The surface covered by this binder, an antibody Fv, was a patch of β-strands and neighbouring loops on a bacterial mRNA interferase, where aromatic side chains and prolines lay among basic residues. All structures and effects on binding described here were inferred by computation, not observed in experiments.

Target sequence: MNKPNRNPGQSPSPKRGEIYWVNLDPTVGSEIRKTRPCVVVSLTVINERRRTIVVVPLSSAGTPRPPLVIAIPSAGPGRTARIDQIRSVDKARLAKPHGMLDHADLNTVEHALRTVLGL

Starting Fv: VH: EVQLVQSGAEVKKPGESLKISCKGSGYTFTKVVIGWVRQMPGKGLEWMGDIYIQRGTTTYSEKFKVQVTISADKSISTAYLQWSSLKASDTAMYYCARLYNKPYGISVPYFDYWGQGTLVTVSS VL: DIVMTQTPLSLSVTPGQPASISCRSSQSIHDSDEYTYFHWYLQKPGQSPQLLIYKISNRASGVPDRFSGSGSGTDFTLKISRVEAEDVGVYYCSQARGILWTFGQGTKVEIK

Modelled complex:
């Protein structure tokens, strides 16, 4: 299996746990829309090798309803992660950086993802 | 101390190209975003756009997205604002400013430090 | 785009008297305390702008306590309890919600 070489000086890929404003449009139906904060949940090593990454949108309001809507206090009071809205996006959809989850919150998101996906 | 040092004043003619710079120092770079703000003579502040230096990712005001190019050289912590063909209406003061970022959580954006400004004069 | 409208555009104030500047946004920019995307900047004569108040009511480092900010939703206010000569300049409100940002027109404060 051939692994891609990383050229010196290339811009680093988004890392797992980082939060960006992500353009989610266009969408259909009940998919979360607009440009919103999203946390990167795909592994950093995978992000480095692909044009797409996997994100979970964040919401500034709502009552936690595990495992689909979970509290992420390091992103601020009342901030939740919408686990059921997990989405693959091209890196071109990422706009400005907007923060980073701490390890505890990232672990909570991971656990919720495993539950939602039946893993 | 945090400093943003801009390149010196420029006197140009219409149609000429120009690239001005903003060099940051005095802080540890993680997730640094630098914005550019125009102030026409006697007028208020206009956000032109910004750049996340680490990735080179730009966001532009609709008004400016076809008029200028924002770029960066992350190895020297420097952001740039560039015109391919200056117009007399580009005569203005241009400021760069740094967005505040905290290490964890959501970083609500505001410009906590500003450069000294670069006066660009474009006259025939 | 979210339009920020300041009133008044000019103030002439006797030293020691209070001053008040209003700023109104065309859309709500206040989600919660942590997502408060409203700030004030001051540009003194001949100087670069400087951060004055961030997130509606937090004074930037070195800003005296005679400056206070308040507001919610679409309506925001900057107050100076006792204007001093060093407070002369142009005050700008700003919004930074999402990825596209705007400033108000500015309010020039002078001493009479």

Binder residues carry the prefix HC (heavy chain) or LC (light chain), and residues without a prefix belong to the target. Numbering is sequential along each chain.

In the starting model, HC V33 and HC Y52 lay against P97, the tyrosine also reaching Y20. The adjacent K96 formed a salt bridge with HC D50 and a hydrogen bond with the backbone of LC I99. CDR-H3 made backbone hydrogen bonds with H98 and M100, while LC Y35 rested on R79. Each round made one mutation in the best design so far, called the reference, and was judged against it.

## Round 1: HC K31D

HC K31D, in CDR-H1, was predicted to be damaging. The lysine had only grazed E18 and G99, yet the aspartate variant could not be placed reliably on the target. Reversing the charge near the acidic E18 may have turned a weak attraction into repulsion. The lysine was kept.

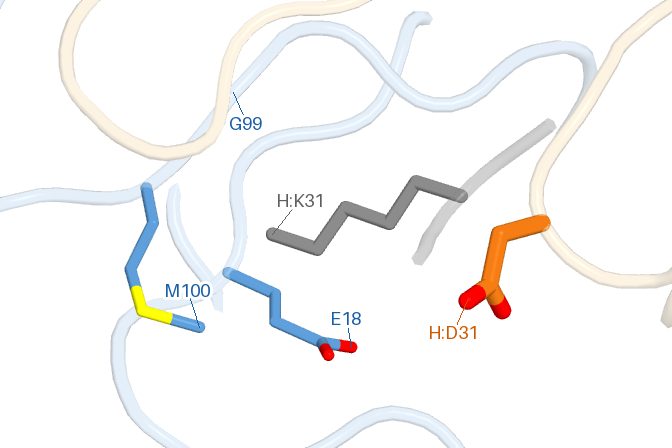
HC K31D near target E18, G99 and M100, with the old side chain in gray, the new one in orange and target residues in blue. Only one of the repeated predictions is pictured each time, with dashes for its possible hydrogen bonds; the description keeps to bonds found in a majority of the models.

## Round 2: LC Y35M

LC Y35M, in CDR-L1, left predicted binding about the same. Methionine lay against R79 as tyrosine had, suggesting that a flexible nonpolar chain could stand in for the ring at this contact. The reference did not change.

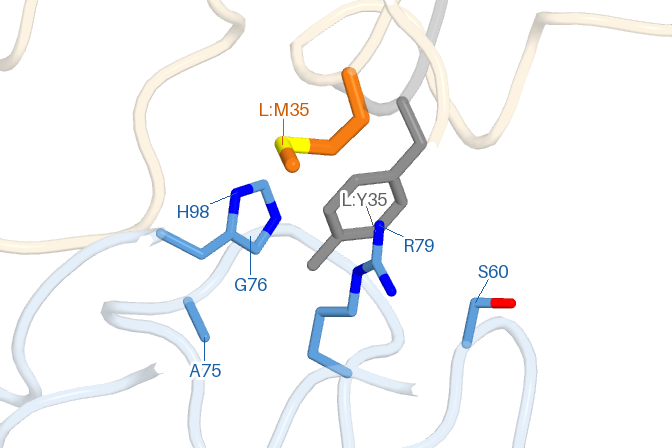
LC Y35M beside target S60, R79 and H98.

## Round 3: LC Y37E

The CDR-L1 mutation LC Y37E gave a poorer predicted binder and was dropped. The tyrosine had made only a glancing contact with H98, and the variant yielded no dependable model of the complex. So slight a contact did not by itself explain the loss.

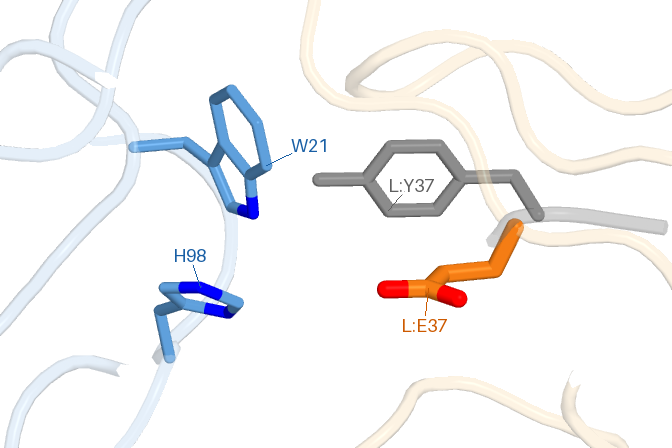
LC Y37E with target W21 and H98.

## Round 4: HC Y52D

HC Y52D, in CDR-H2, was predicted to be tolerated. Aspartate still touched P97 but no longer reached Y20, and the surrounding contacts shifted. HC V33 left P97, HC D50 stopped packing against K96, and HC R55 exchanged its hydrogen bond to the P12 backbone for contact with P97. Meanwhile LC Y37 gained packing and a hydrogen bond with H98. These changes may have offset one another, and the starting design remained the reference.

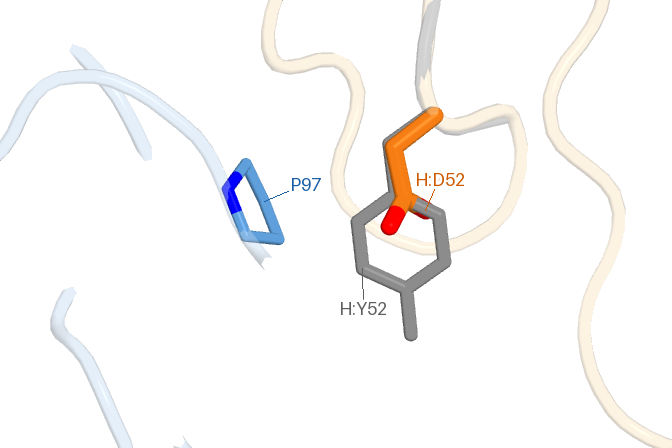
HC Y52D at target P97, with the old binder superimposed on the new pose.

## Round 5: HC Y52F

HC Y52F brought a predicted gain and became the reference. Phenylalanine, which is tyrosine without the hydroxyl, preserved the contacts with Y20 and P97. Elsewhere, LC E34 acquired a salt bridge with K34, while HC D50 lost its packing against K96. A less polar ring may have suited the aromatic and proline surfaces better, although the distant salt bridge could also have contributed.

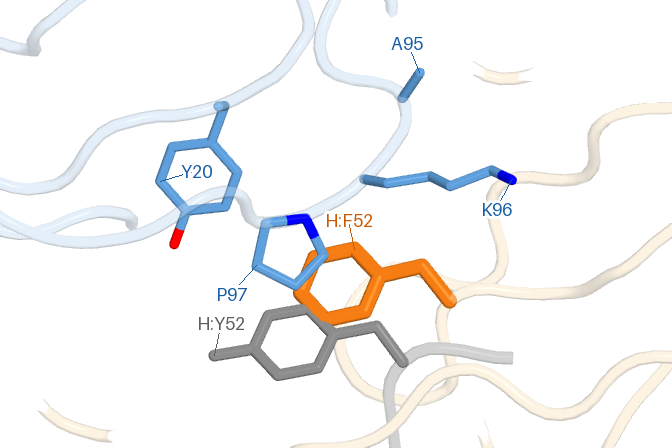
HC Y52F among target Y20, A95, K96 and P97.

## Round 6: HC F52G

A large predicted loss followed HC F52G. Glycine removed the ring that had covered Y20 and P97, and no convincing bound arrangement emerged. The mutation probably left a gap over this patch with nothing to compensate, so phenylalanine stayed.

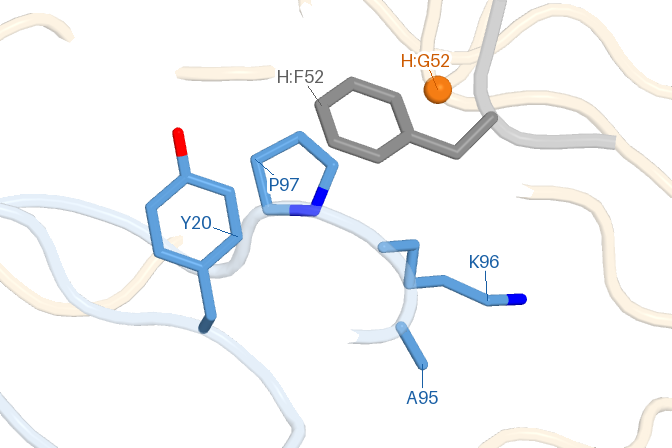
HC F52G facing target Y20, A95, K96 and P97.

## Round 7: LC Y35R

LC Y35R was predicted to be severely damaging and was discarded. In the reference carrying HC Y52F, LC Y35 was more engaged than at the start: it touched W21, P37, S60 and R79 and formed a hydrogen bond with R79. The variant had no trustworthy placement, plausibly because it brought a positive charge next to that of R79.

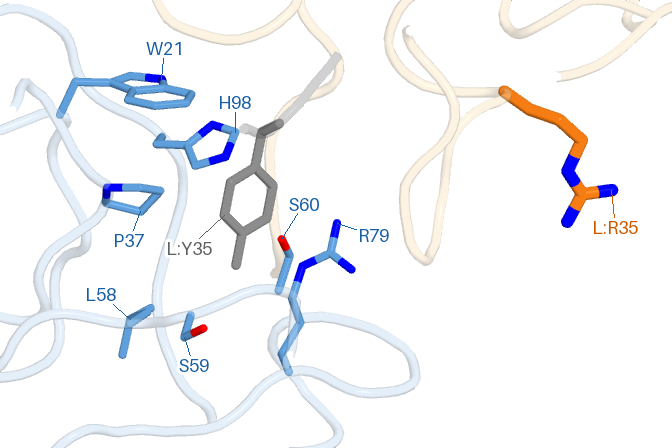
LC Y35R near target W21, P37, S60 and R79, with the variant superimposed on the earlier design's pose.

## Round 8: HC V33I

HC V33I, in CDR-H1, produced a poorer predicted binder. Isoleucine touched K96 and P97 just as valine did in the reference, and HC R55 added a contact with S11. The contacts did not account for the result, though the extra carbon may have crowded a close fit. Valine was retained.

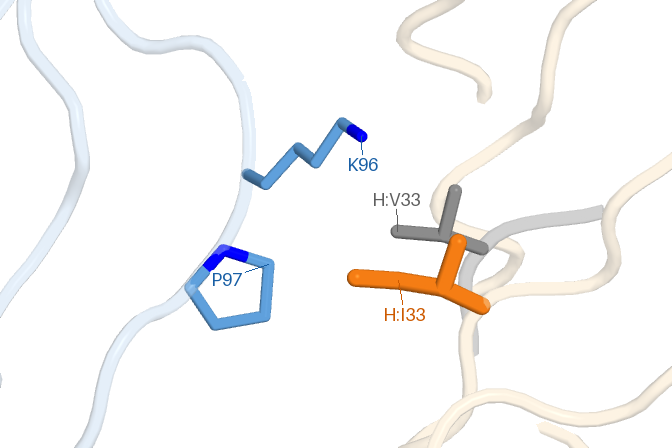
HC V33I against target K96 and P97.

## Round 9: LC Y37V

With LC Y37V, the predicted loss was large, and the reference stood. The tyrosine now rested against H98, whereas the valine variant's position on the target was uncertain. A short, branched side chain probably could not reach the histidine as the ring had.

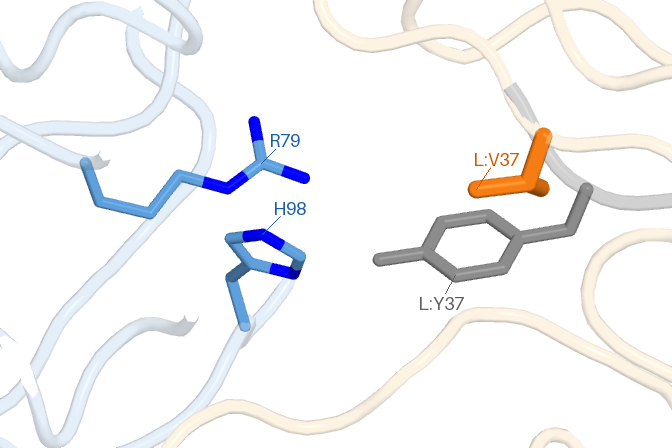
LC Y37V near target R79 and H98.

## Round 10: LC Y35D

LC Y35D made a far poorer predicted binder and was not kept. It removed the ring that met W21, P37, S60 and R79, and the complex could not be modelled with confidence. Aspartate might have been expected to pair with R79, but both charges had now fared badly here, suggesting that the site favored uncharged bulk.

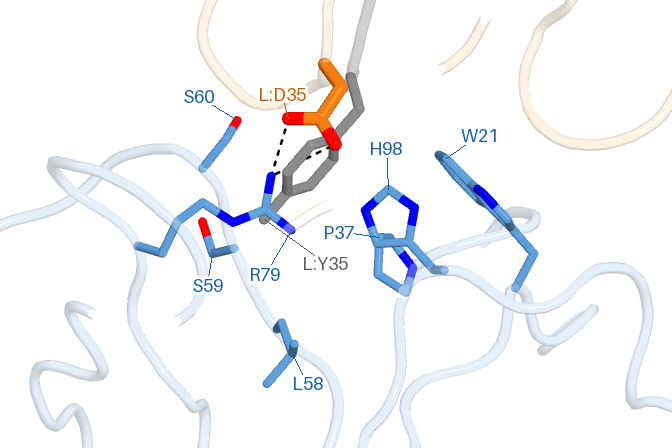
LC Y35D among target W21, P37, S60 and R79.

## Round 11: HC F52L

HC F52L was predicted to be strongly damaging, leaving the reference unchanged. No reliable binding mode was found once the ring on Y20 and P97 was replaced. Leucine is hydrophobic but branched rather than flat, so hydrophobicity alone appeared insufficient.

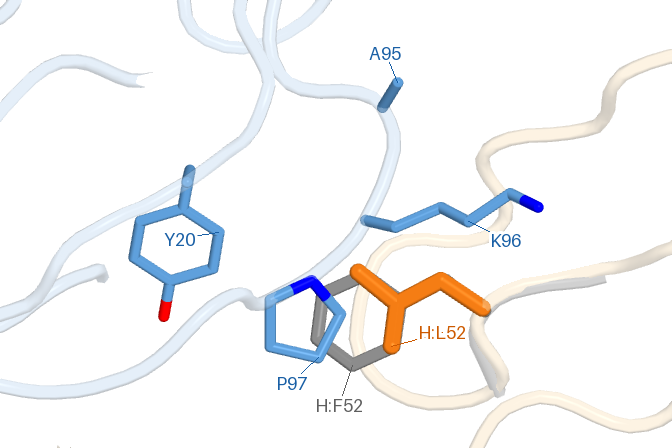
HC F52L near target Y20, K96 and P97, with the variant overlaid on the earlier design's pose.

## Round 12: HC G105T

In CDR-H3, HC G105T was predicted to be tolerated, without an advantage that would carry it forward. Threonine kept the glycine's hydrogen bond with M100. That bond joined backbone to backbone, which probably explained why a small side chain mattered little.

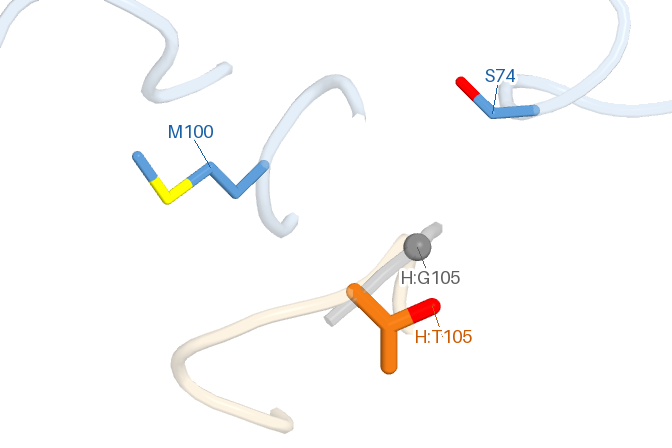
HC G105T beside target S74 and M100.

## Round 13: HC V33W

HC V33W caused a large predicted loss and was set aside. Valine had fitted against K96 and P97, but the tryptophan variant had no well-defined position on the target. Together with the milder loss from isoleucine, this suggested a space with little room beyond valine.

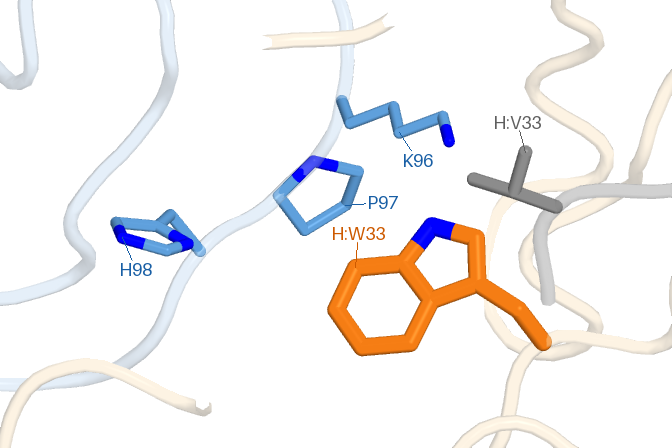
HC V33W near target K96, P97 and H98.

## Round 14: HC G105R

HC G105R gave neither a predicted gain nor a loss, so glycine remained. The backbone bond with M100 persisted, and the backbone of HC S107 gained a hydrogen bond to H98. Acceptance of both threonine and a long, charged arginine implied that side chains here had free space, perhaps toward solvent.

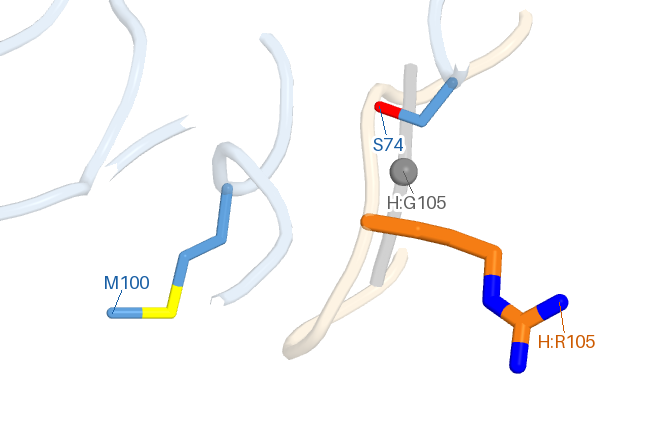
HC G105R beside target S74 and M100.

## Round 15: HC F52H

HC F52H yielded a much poorer predicted binder, and phenylalanine was again retained. The variant could not be confidently positioned. Histidine is flat but smaller and more polar, and may have covered Y20 and P97 inadequately. A ring was not an absolute requirement, however: aspartate had been tolerated in the starting design, accompanied by rearranged contacts.

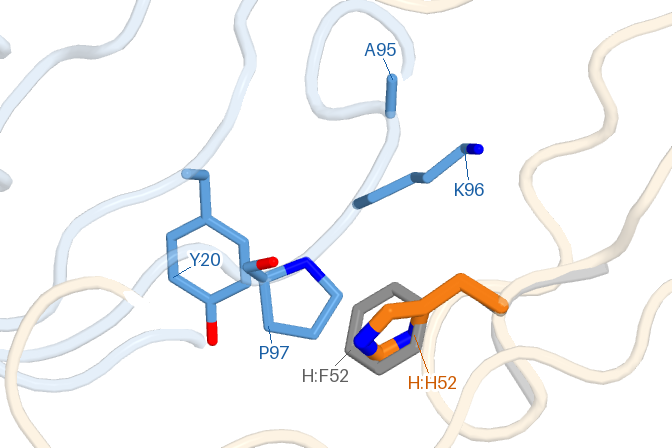
HC F52H near target Y20, K96 and P97, with the variant placed on the earlier design's pose.

## Round 16: LC Y35W

LC Y35W was predicted to be advantageous and joined HC Y52F in the reference. Tryptophan kept the contacts with W21, P37, S60 and R79 and extended to L58, S59 and H98, while giving up the hydrogen bond to R79. The backbone of HC S107 also gained a hydrogen bond to H98. The broad, uncharged indole probably filled the site more completely, outweighing the lost hydroxyl.

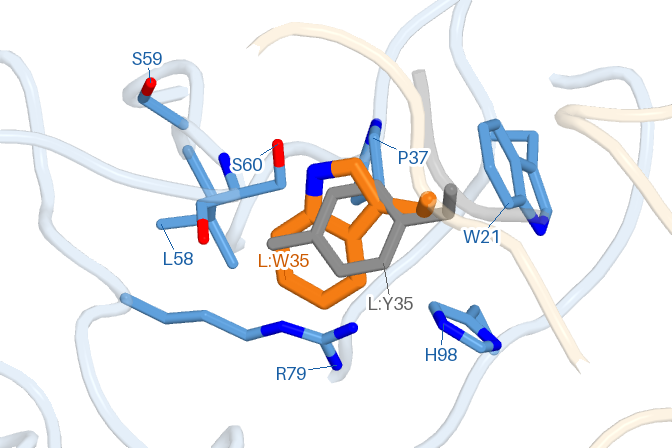
LC Y35W among target W21, P37, L58, S59, S60, R79 and H98.

## Round 17: HC I106G

HC I106G, in CDR-H3, gave a better predicted binder and was carried forward. Isoleucine had rested on A75, whereas glycine made a backbone-to-backbone hydrogen bond with S74. The bond with the M100 backbone passed from HC G105 to HC P103, HC Y104 came against M100, and HC N101 bonded to the G99 backbone, while HC S107 lost its bond to H98. Glycine's flexibility and lack of bulk may have let the loop settle differently along the target.

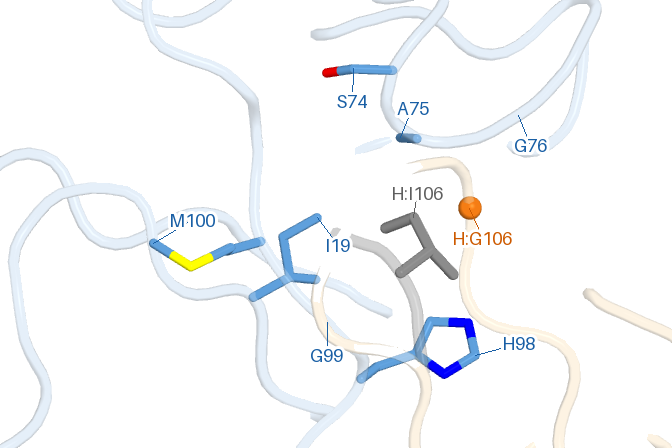
HC I106G near target S74, A75, H98, G99 and M100.

## The resulting design

The best design combined HC Y52F/I106G with LC Y35W. It was a far better predicted binder than the starting Fv, and its interface was modelled with confidence.

Final Fv: VH: EVQLVQSGAEVKKPGESLKISCKGSGYTFTKVVIGWVRQMPGKGLEWMGDIFIQRGTTTYSEKFKVQVTISADKSISTAYLQWSSLKASDTAMYYCARLYNKPYGGSVPYFDYWGQGTLVTVSS VL: DIVMTQTPLSLSVTPGQPASISCRSSQSIHDSDEWTYFHWYLQKPGQSPQLLIYKISNRASGVPDRFSGSGSGTDFTLKISRVEAEDVGVYYCSQARGILWTFGQGTKVEIK

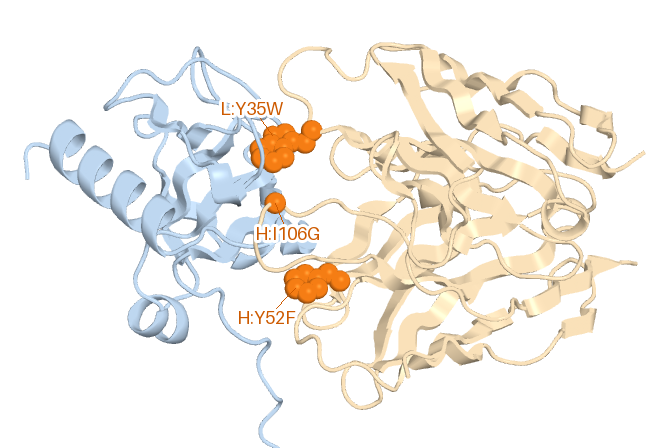
The whole complex, with the target in pale blue, the binder in pale orange and the changes HC Y52F/I106G and LC Y35W as orange spheres.

## What the target favored

The predictions favored aromatic side chains at two main sites. Over Y20, K96 and P97, phenylalanine was the best residue tried at HC 52. Glycine, leucine and histidine were strongly disfavored, while aspartate only matched tyrosine. In the site bordered by W21, P37, L58 to S60, R79 and H98, LC 35 did best with tryptophan and poorly with either charge. Nearby, tyrosine at LC 37 was preferred to glutamate or valine, and in the final model it formed hydrogen bonds with R79 and H98.

Around P97, the predictions favored a compact valine at HC 33 and lysine over aspartate at HC 31. Salt bridges from HC D50 to K96 and from LC D33 to R36 complemented the basic surface, and LC I99 lay against W21, T35 and K96, although no mutation tested these positions.

Along S74, G99 and M100, the modelled interface relied largely on backbone hydrogen bonds from CDR-H3, with glycine preferred to isoleucine at HC 106 and latitude at HC 105. The changes to avoid, according to the predictions, were added bulk at HC 33, an acidic residue at HC 31, charge at LC 35, and smaller replacements for the rings of HC F52 and LC Y37.